Substitutions in a minibinder against an AbrB/MazE/SpoVT family protein

The starting design is a 78-residue minibinder that lays its strands and loops against an AbrB/MazE/SpoVT family DNA-binding domain-containing protein from Thermoprotei. All structures and changes in binding here are computed from modelled interfaces, not measured.

Target: MASGVKPRRGSRGLPIETLPYKVRIYSNNQVLVPARLVRKLGIQNLRYAVVRIRIQDSVYTLHVKLLRTKYTDSRQFTIPKEIREKHGLSTNSEVEILDIGPPESPSQQATGSGAPG

Starting design: MDYEVIEDDDFVAVSFKLGGYIVYVYIFYNGNLSVAAQPDTDEVYDYVEIPEGKYTDEIRKYIGKALKEYKKYLKKRQ

Predicted complex (target, then binder):
Amino acid sequence: MASGVKPRRGSRGLPIETLPYKVRIYSNNQVLVPARLVRKLGIQNLRYAVVRIRIQDSVYTLHVKLLRTKYTDSRQFTIPKEIREKHGLSTNSEVEILDIGPPESPSQQATGSGAPG
Amino acid sequence: MDYEVIEDDDFVAVSFKLGGYIVYVYIFYNGNLSVAAQPDTDEVYDYVEIPEGKYTDEIRKYIGKALKEYKKYLKKRQ
Repeated sequence: MASGVKPRRGSRGLPIETLPYKVRIYSNNQVLVPARLVRKLGIQNLRYAVVRIRIQDSVYTLHVKLLRTKYTDSRQFTIPKEIREKHGLSTNSEVEILDIGPPESPSQQATGSGAPG
Repeated sequence: MDYEVIEDDDFVAVSFKLGGYIVYVYIFYNGNLSVAAQPDTDEVYDYVEIPEGKYTDEIRKYIGKALKEYKKYLKKRQ
């Protein structure tokens, strides 16, 4: 009998509301920013963020797009390919999010890739 | 395993690959459902909602799986 789902009941009852936190990379190379943390930090309106992330013994400052869907305050962002390759990260690899905040100024926000496909 | 489960305080979702896209079926704590997709690439793209009138049979199959995961999710929260 395969259980399929790995998180125990306790994982649902311990909300992630503070920094830093550890998170697993999904198969789409993205990580979750939990909804309670988003609400506590007051960043529901950010489309872009500056994130400090620890991967093994390295710390990176990343400019990321916060991906959203309706009905939830949770967000996701992509771990860049170069970092994933450097550290051999794959699905379910764990990283630690140290800080999340707004871009330093609007002119420093990442420019889009162009028209959406 | 042909799908991945994603959980947060206010939803459970399943994600799966379909024809160069990653499709997500979200079921929110209030029972609302949303289906969205993004290209399965290393470039960052916004999710695009798939309206109900465009659900394929494959998407409906995974809606069923998401509903099963939602029942487990509700039970864990009791």

The binder's first strand runs past the target's Tyr26, Ser27 and Leu32, its third meets the target's loop from Thr69 to Thr72, and acidic loop residues face target lysines and arginines. Each mutant is compared with the working design, the best so far. Substituted residues are always the binder's, and the partners they touch are the target's.

Problem: Asp8, in the first strand, rests on Leu32 and Pro34 and hydrogen-bonds to the Ala35 backbone. What does asparagine in its place do?

Solution: The mutant is expected to be a weaker binder. It has no reliable pose, but the charged carboxylate may suit that backbone better than an amide.

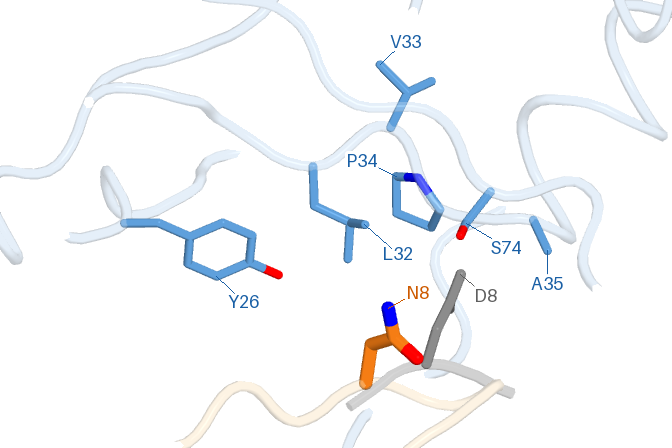
Asparagine in place of Asp8 near target Leu32, Pro34 and Ala35, with the old side chain gray, the new orange and target residues blue. In every panel, a dashed line is a polar contact in that particular model; the discussion ignores those that don't recur across predictions.

Problem: Ile6 lies against the target's Tyr26. What about serine in its place?

Solution: A weaker binder is expected. Its placement is uncertain, but small, polar serine probably leaves the ring uncovered.

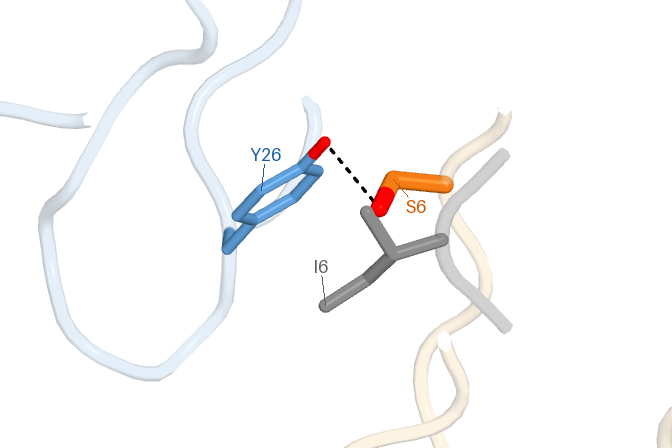
Serine in place of Ile6, with target Tyr26.

Problem: Glu4 touches the target's Tyr26 and Ser27, hydrogen-bonding to the serine's side chain and backbone. How does asparagine fare here?

Solution: It is expected to make a weaker binder, and no dependable pose emerges. Reach, charge or both may matter.

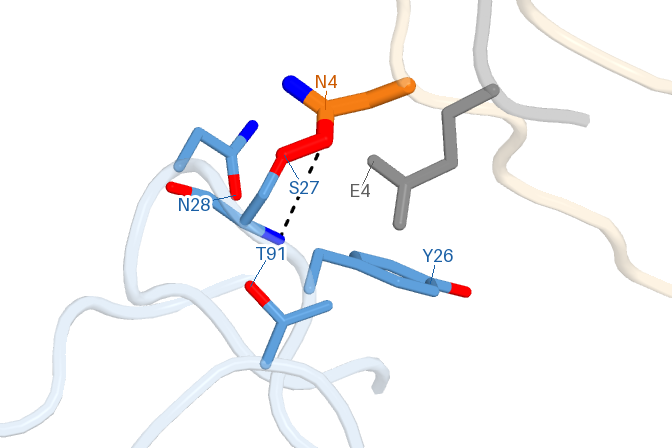
Asparagine in place of Glu4, with target Tyr26 and Ser27.

Problem: What about serine in place of Glu4, facing the same partners?

Solution: Again a weaker binder is expected, with an unsettled pose. Both replacements are shorter and neutral, so the cause remains open.

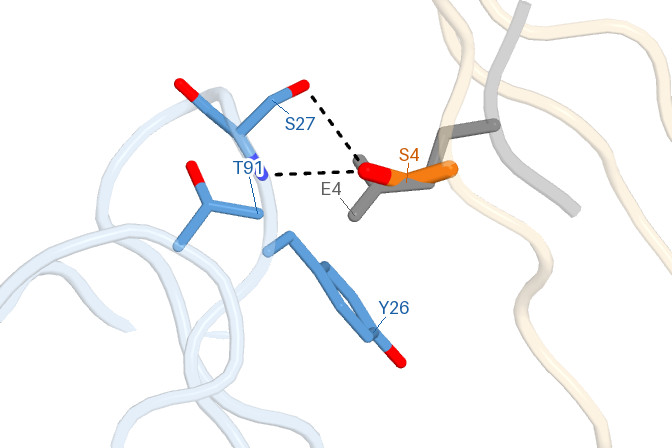
Serine in place of Glu4, with target Tyr26 and Ser27.

Problem: Asp10, in a loop, touches and hydrogen-bonds to Thr72. What follows from tryptophan in its place?

Solution: This mutant is expected to be a weaker binder. It cannot be placed confidently, though a bulky ring may fit this polar spot poorly.

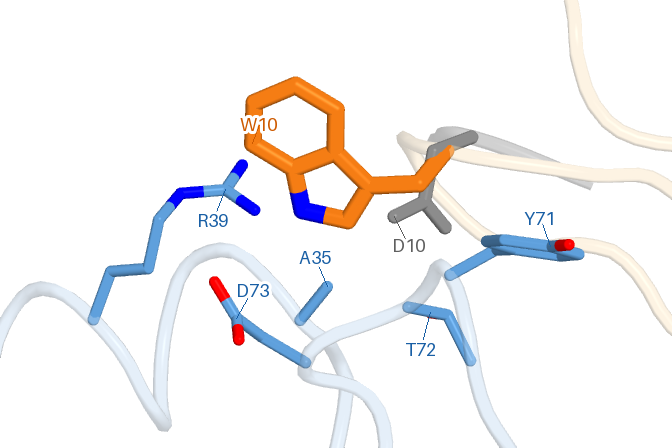
Tryptophan in place of Asp10, overlaid on the earlier pose near target Thr72.

Problem: Asp46, in a loop, forms a salt bridge with Lys65. What does glutamate in its place do?

Solution: Expected binding is about the same, so aspartate stays. Glutamate keeps the bridge and leans on the lysine, suggesting either length serves.

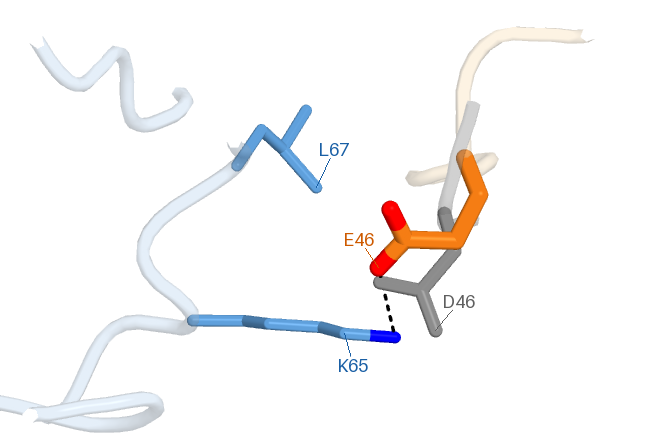
Glutamate in place of Asp46, with target Lys65 and Leu67.

Problem: Ile6 touches the target's Tyr26, and Asp46 pairs with Lys65. What about tyrosine in place of Ile6 with glutamine in place of Asp46?

Solution: Together they are expected to give a weaker binder. With no trustworthy pose, added bulk and lost charge cannot be told apart.

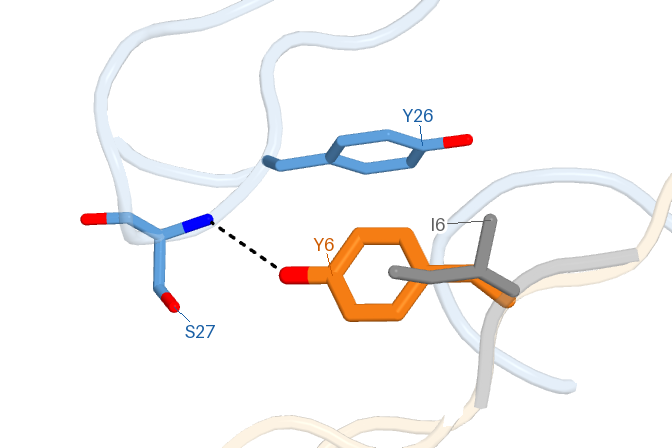
Tyrosine in place of Ile6, with target Tyr26 and Ser27.

Problem: Ala36, in the fourth strand, has no steady partner. How does glutamate in its place fare?

Solution: The mutant is expected to be a far stronger binder and becomes the working design. Glu36 touches and hydrogen-bonds to Thr69, apparently spanning a gap that alanine cannot. Nearby Arg68 and Lys70 may also favor an acid.

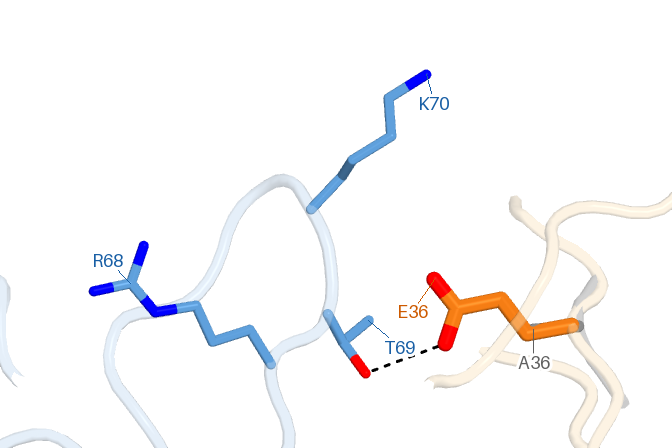
Glutamate in place of Ala36, with target Arg68, Thr69 and Lys70.

Problem: Asp10 now pairs with Arg39 and hydrogen-bonds to Thr72 and the Asp73 backbone, while Gln38 hydrogen-bonds to Gln30. What about glutamine in place of Asp10 with lysine in place of Gln38?

Solution: A far weaker binder is expected, without a reliable pose. Both substitutions make the binder more positive, which may suit this basic surface poorly.

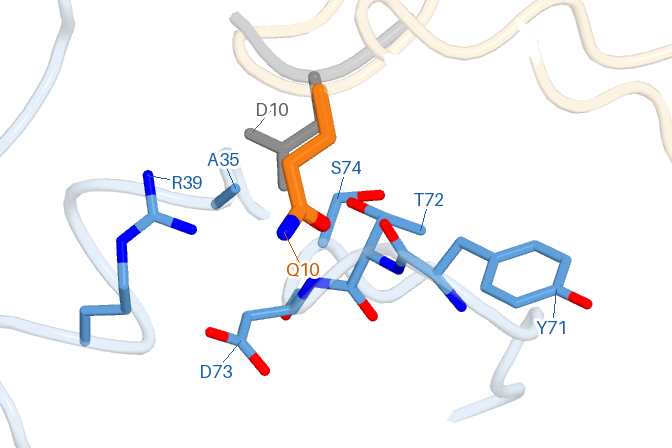
Glutamine in place of Asp10, overlaid on the earlier pose near target Arg39, Thr72 and Asp73.

Problem: Ser15, in the second strand, lacks a steady partner, and Val44, in a loop, touches Leu67 and Thr78. What about leucine in place of Ser15 with isoleucine in place of Val44?

Solution: The pair is expected to make a stronger binder, and both are kept. Leu15 reaches Asn28, and Ile44 retains valine's partners. Elsewhere, binder Ile6 gains Leu32 and binder Asp9 pairs with Arg39. Fuller packing probably helps, though neither substitution can be credited alone.

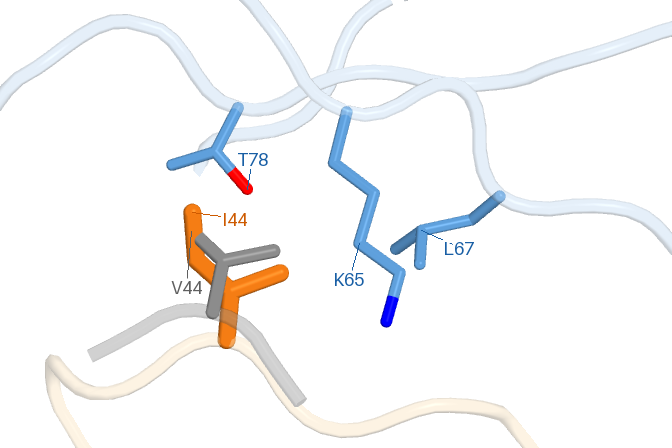
Isoleucine in place of Val44, with target Leu67 and Thr78.

Problem: Gln38, in the fourth strand, hydrogen-bonds to Gln30. What does leucine in its place do?

Solution: It is expected to make a far weaker binder. Leucine only grazes Gln30 and Leu67, and probably leaves the target's amide without a polar partner.

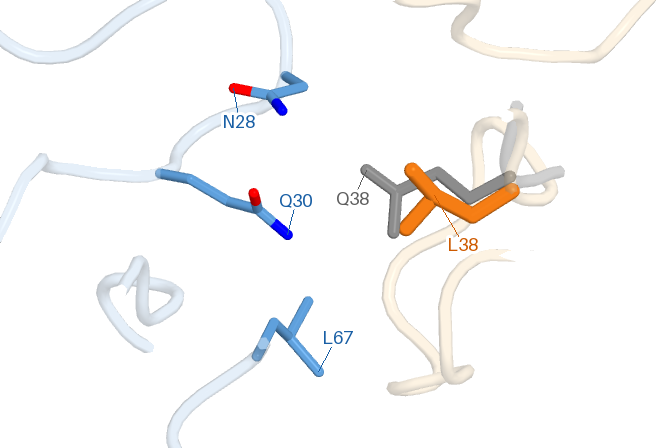
Leucine in place of Gln38, with target Gln30 and Leu67.

Problem: Asp46 still pairs with Lys65. How does glutamate in its place fare in the present working design?

Solution: Again little change in binding is expected, and aspartate stays. The salt bridge survives, which likely explains the tie.

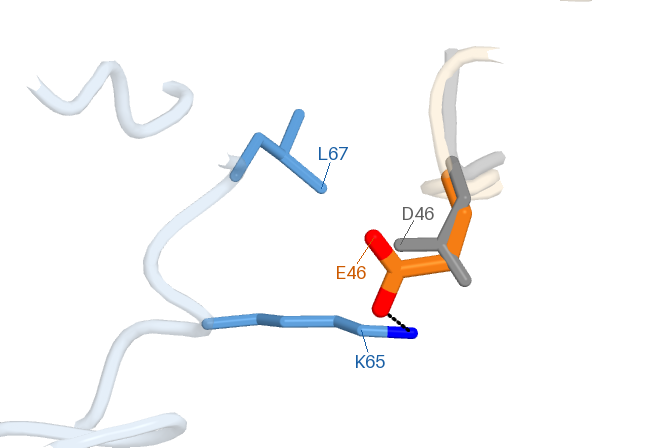
Glutamate in place of Asp46, beside target Lys65 and Leu67.

Problem: And leucine in place of Asp46, opposite the same lysine?

Solution: This one is expected to be a weaker binder. Leucine merely brushes Leu67, the Lys65 bridge goes, and binder Asp42 loses its bridge to Lys81. Given the glutamate results, charge seems to be what counts.

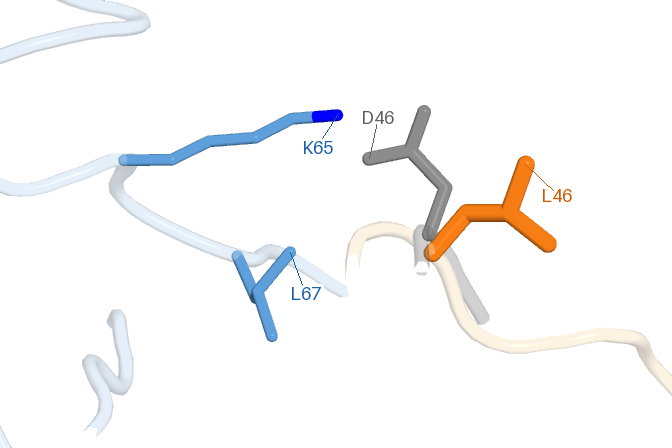
Leucine in place of Asp46, with target Lys65 and Leu67.

Problem: Leu15 rests on Asn28, and Gln38 hydrogen-bonds to Gln30. What about glutamine in place of Leu15 with methionine in place of Gln38?

Solution: A far weaker binder is expected. Gln15 hydrogen-bonds to Ser27 and Asn28, but Met38 hardly reaches Asn28 or Gln30. The earlier leucine at 38 makes the lost Gln30 bond a likely cause, though Gln15 may contribute.

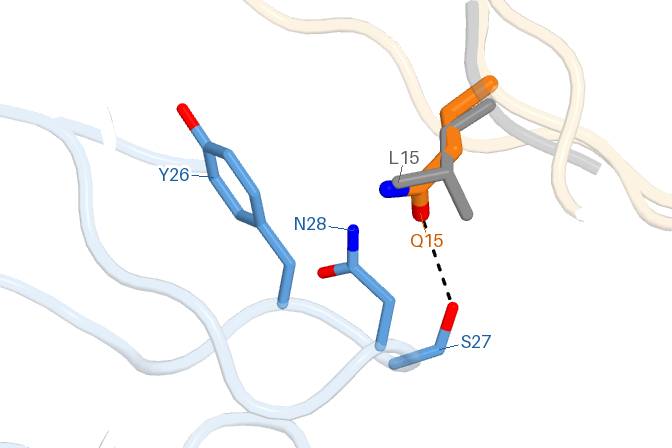
Glutamine in place of Leu15, with target Tyr26, Ser27 and Asn28.

Problem: Asp42, in a loop, forms salt bridges with Lys81 and Arg84. What follows from leucine in its place?

Solution: The mutant is expected to be a weaker binder. Leucine finds no lasting partner, and binder Ile44 loses Leu67 and Thr78, suggesting that the acid anchors this loop.

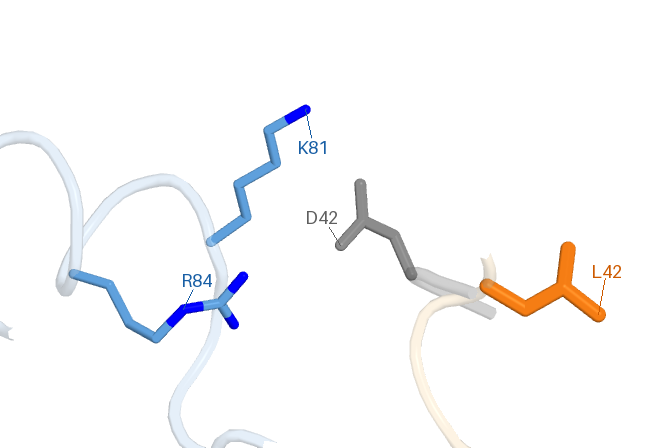
Leucine in place of Asp42, with target Lys81 and Arg84.

Problem: Ser34, in the fourth strand, makes no steady contact. What does leucine in its place do?

Solution: A stronger binder is expected, and this becomes the working design. Leu34 lies against Lys70, probably using the nonpolar stem of the lysine side chain.

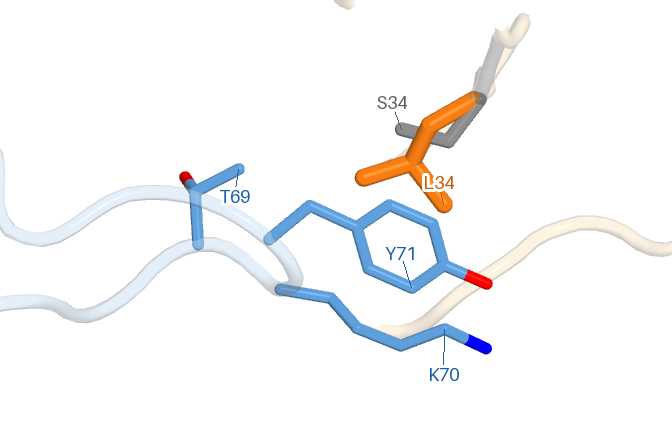
Leucine in place of Ser34, with target Thr69, Lys70 and Tyr71.

Problem: Phe28, in the third strand, covers Tyr71 and Thr72. How does leucine in its place fare?

Solution: It is expected to give a weaker binder. Leucine touches only Tyr71, and binder Asp10 and Phe11 lose contacts with Thr72 too. The broad ring seems to hold this patch together.

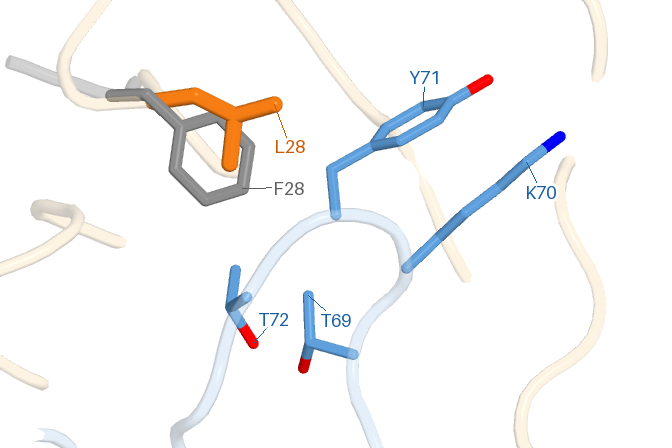
Leucine in place of Phe28, with target Tyr71 and Thr72.

Problem: Val14 has no steady partner, while Tyr47 hydrogen-bonds to Gln30 and Gln76 and rests on Leu67 and Arg68. What about leucine in place of Val14 with phenylalanine in place of Tyr47?

Solution: Binding is expected to be roughly unchanged, and neither is kept. Leu14 also lacks a partner, and Phe47 touches Leu67 and Gln76 without hydrogen bonds. The hydroxyl may be dispensable, unless Leu14 offsets its loss.

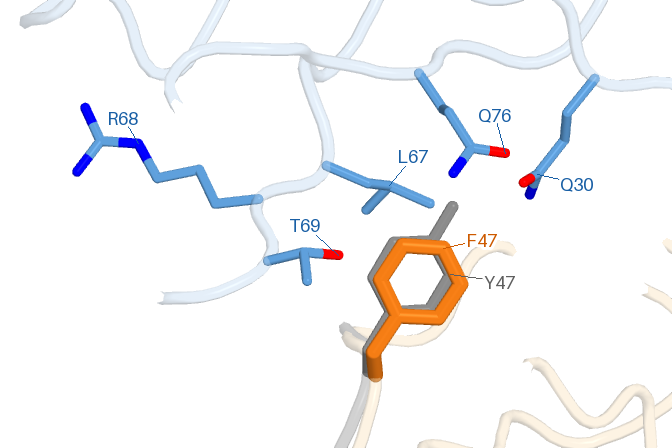
Phenylalanine in place of Tyr47, with target Gln30, Leu67 and Gln76.

Problem: Asp8 touches Leu32 and Pro34 and bonds to the Ala35 backbone, while Glu49 pairs with Lys70. What about phenylalanine in place of Asp8 with threonine in place of Glu49?

Solution: This mutant is expected to be a far weaker binder. Phe8 covers Leu32, Val33 and Pro34 but loses the backbone bond, Thr49 scarcely meets Lys70, and binder Asp9 loses its bridge to Arg36. Extra packing apparently cannot repay these losses, though each substitution's share is unknown.

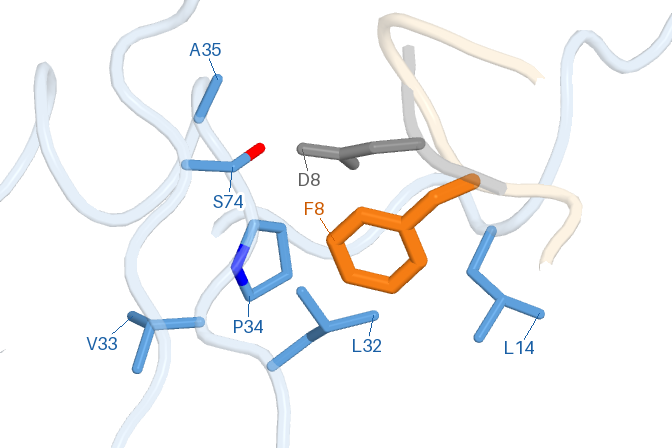
Phenylalanine in place of Asp8, with target Leu32, Val33, Pro34 and Ala35.

The best design overall carries Leu15, Leu34, Glu36 and Ile44. It has a confidently modelled interface and is expected to be a far stronger binder than the starting design.

Final design: MDYEVIEDDDFVAVLFKLGGYIVYVYIFYNGNLLVEAQPDTDEIYDYVEIPEGKYTDEIRKYIGKALKEYKKYLKKRQ

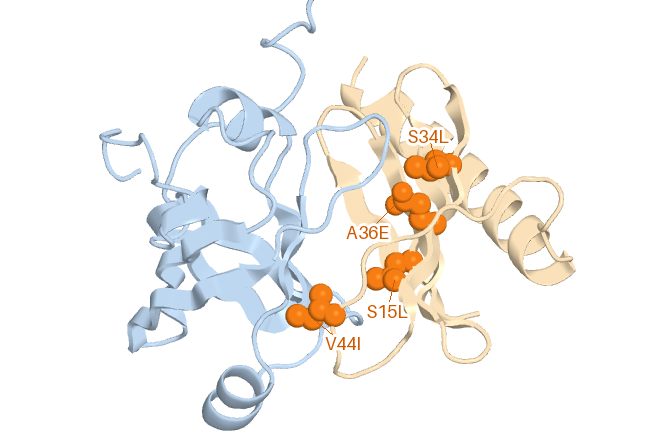
The final complex, with the target pale blue, the binder pale orange and side chains that differ from the start as orange spheres.

The predictions favor a binder that meets this target's polar and basic residues with acids: glutamate at 36 for Thr69, glutamate at 4 for Ser27, aspartate at 8 for the Ala35 backbone, aspartate at 10 for Thr72, aspartate at 42 for Lys81, and either acid at 46 for Lys65. They also favor glutamine at 38, opposite Gln30.

Nonpolar side chains are favored where there is a surface to cover: isoleucine at 6 on the target's Tyr26, phenylalanine at 28 on Tyr71 and Thr72, and leucine at 34 on Lys70. Leucine at 15, which ends up against the target's Tyr26, and isoleucine at 44, on Leu67 and Thr78, are supported only as a pair. The predictions argue against shrinking the side chains at 6 and 28, neutralizing the acids tested, or trading Gln38's hydrogen bond for a nonpolar side chain.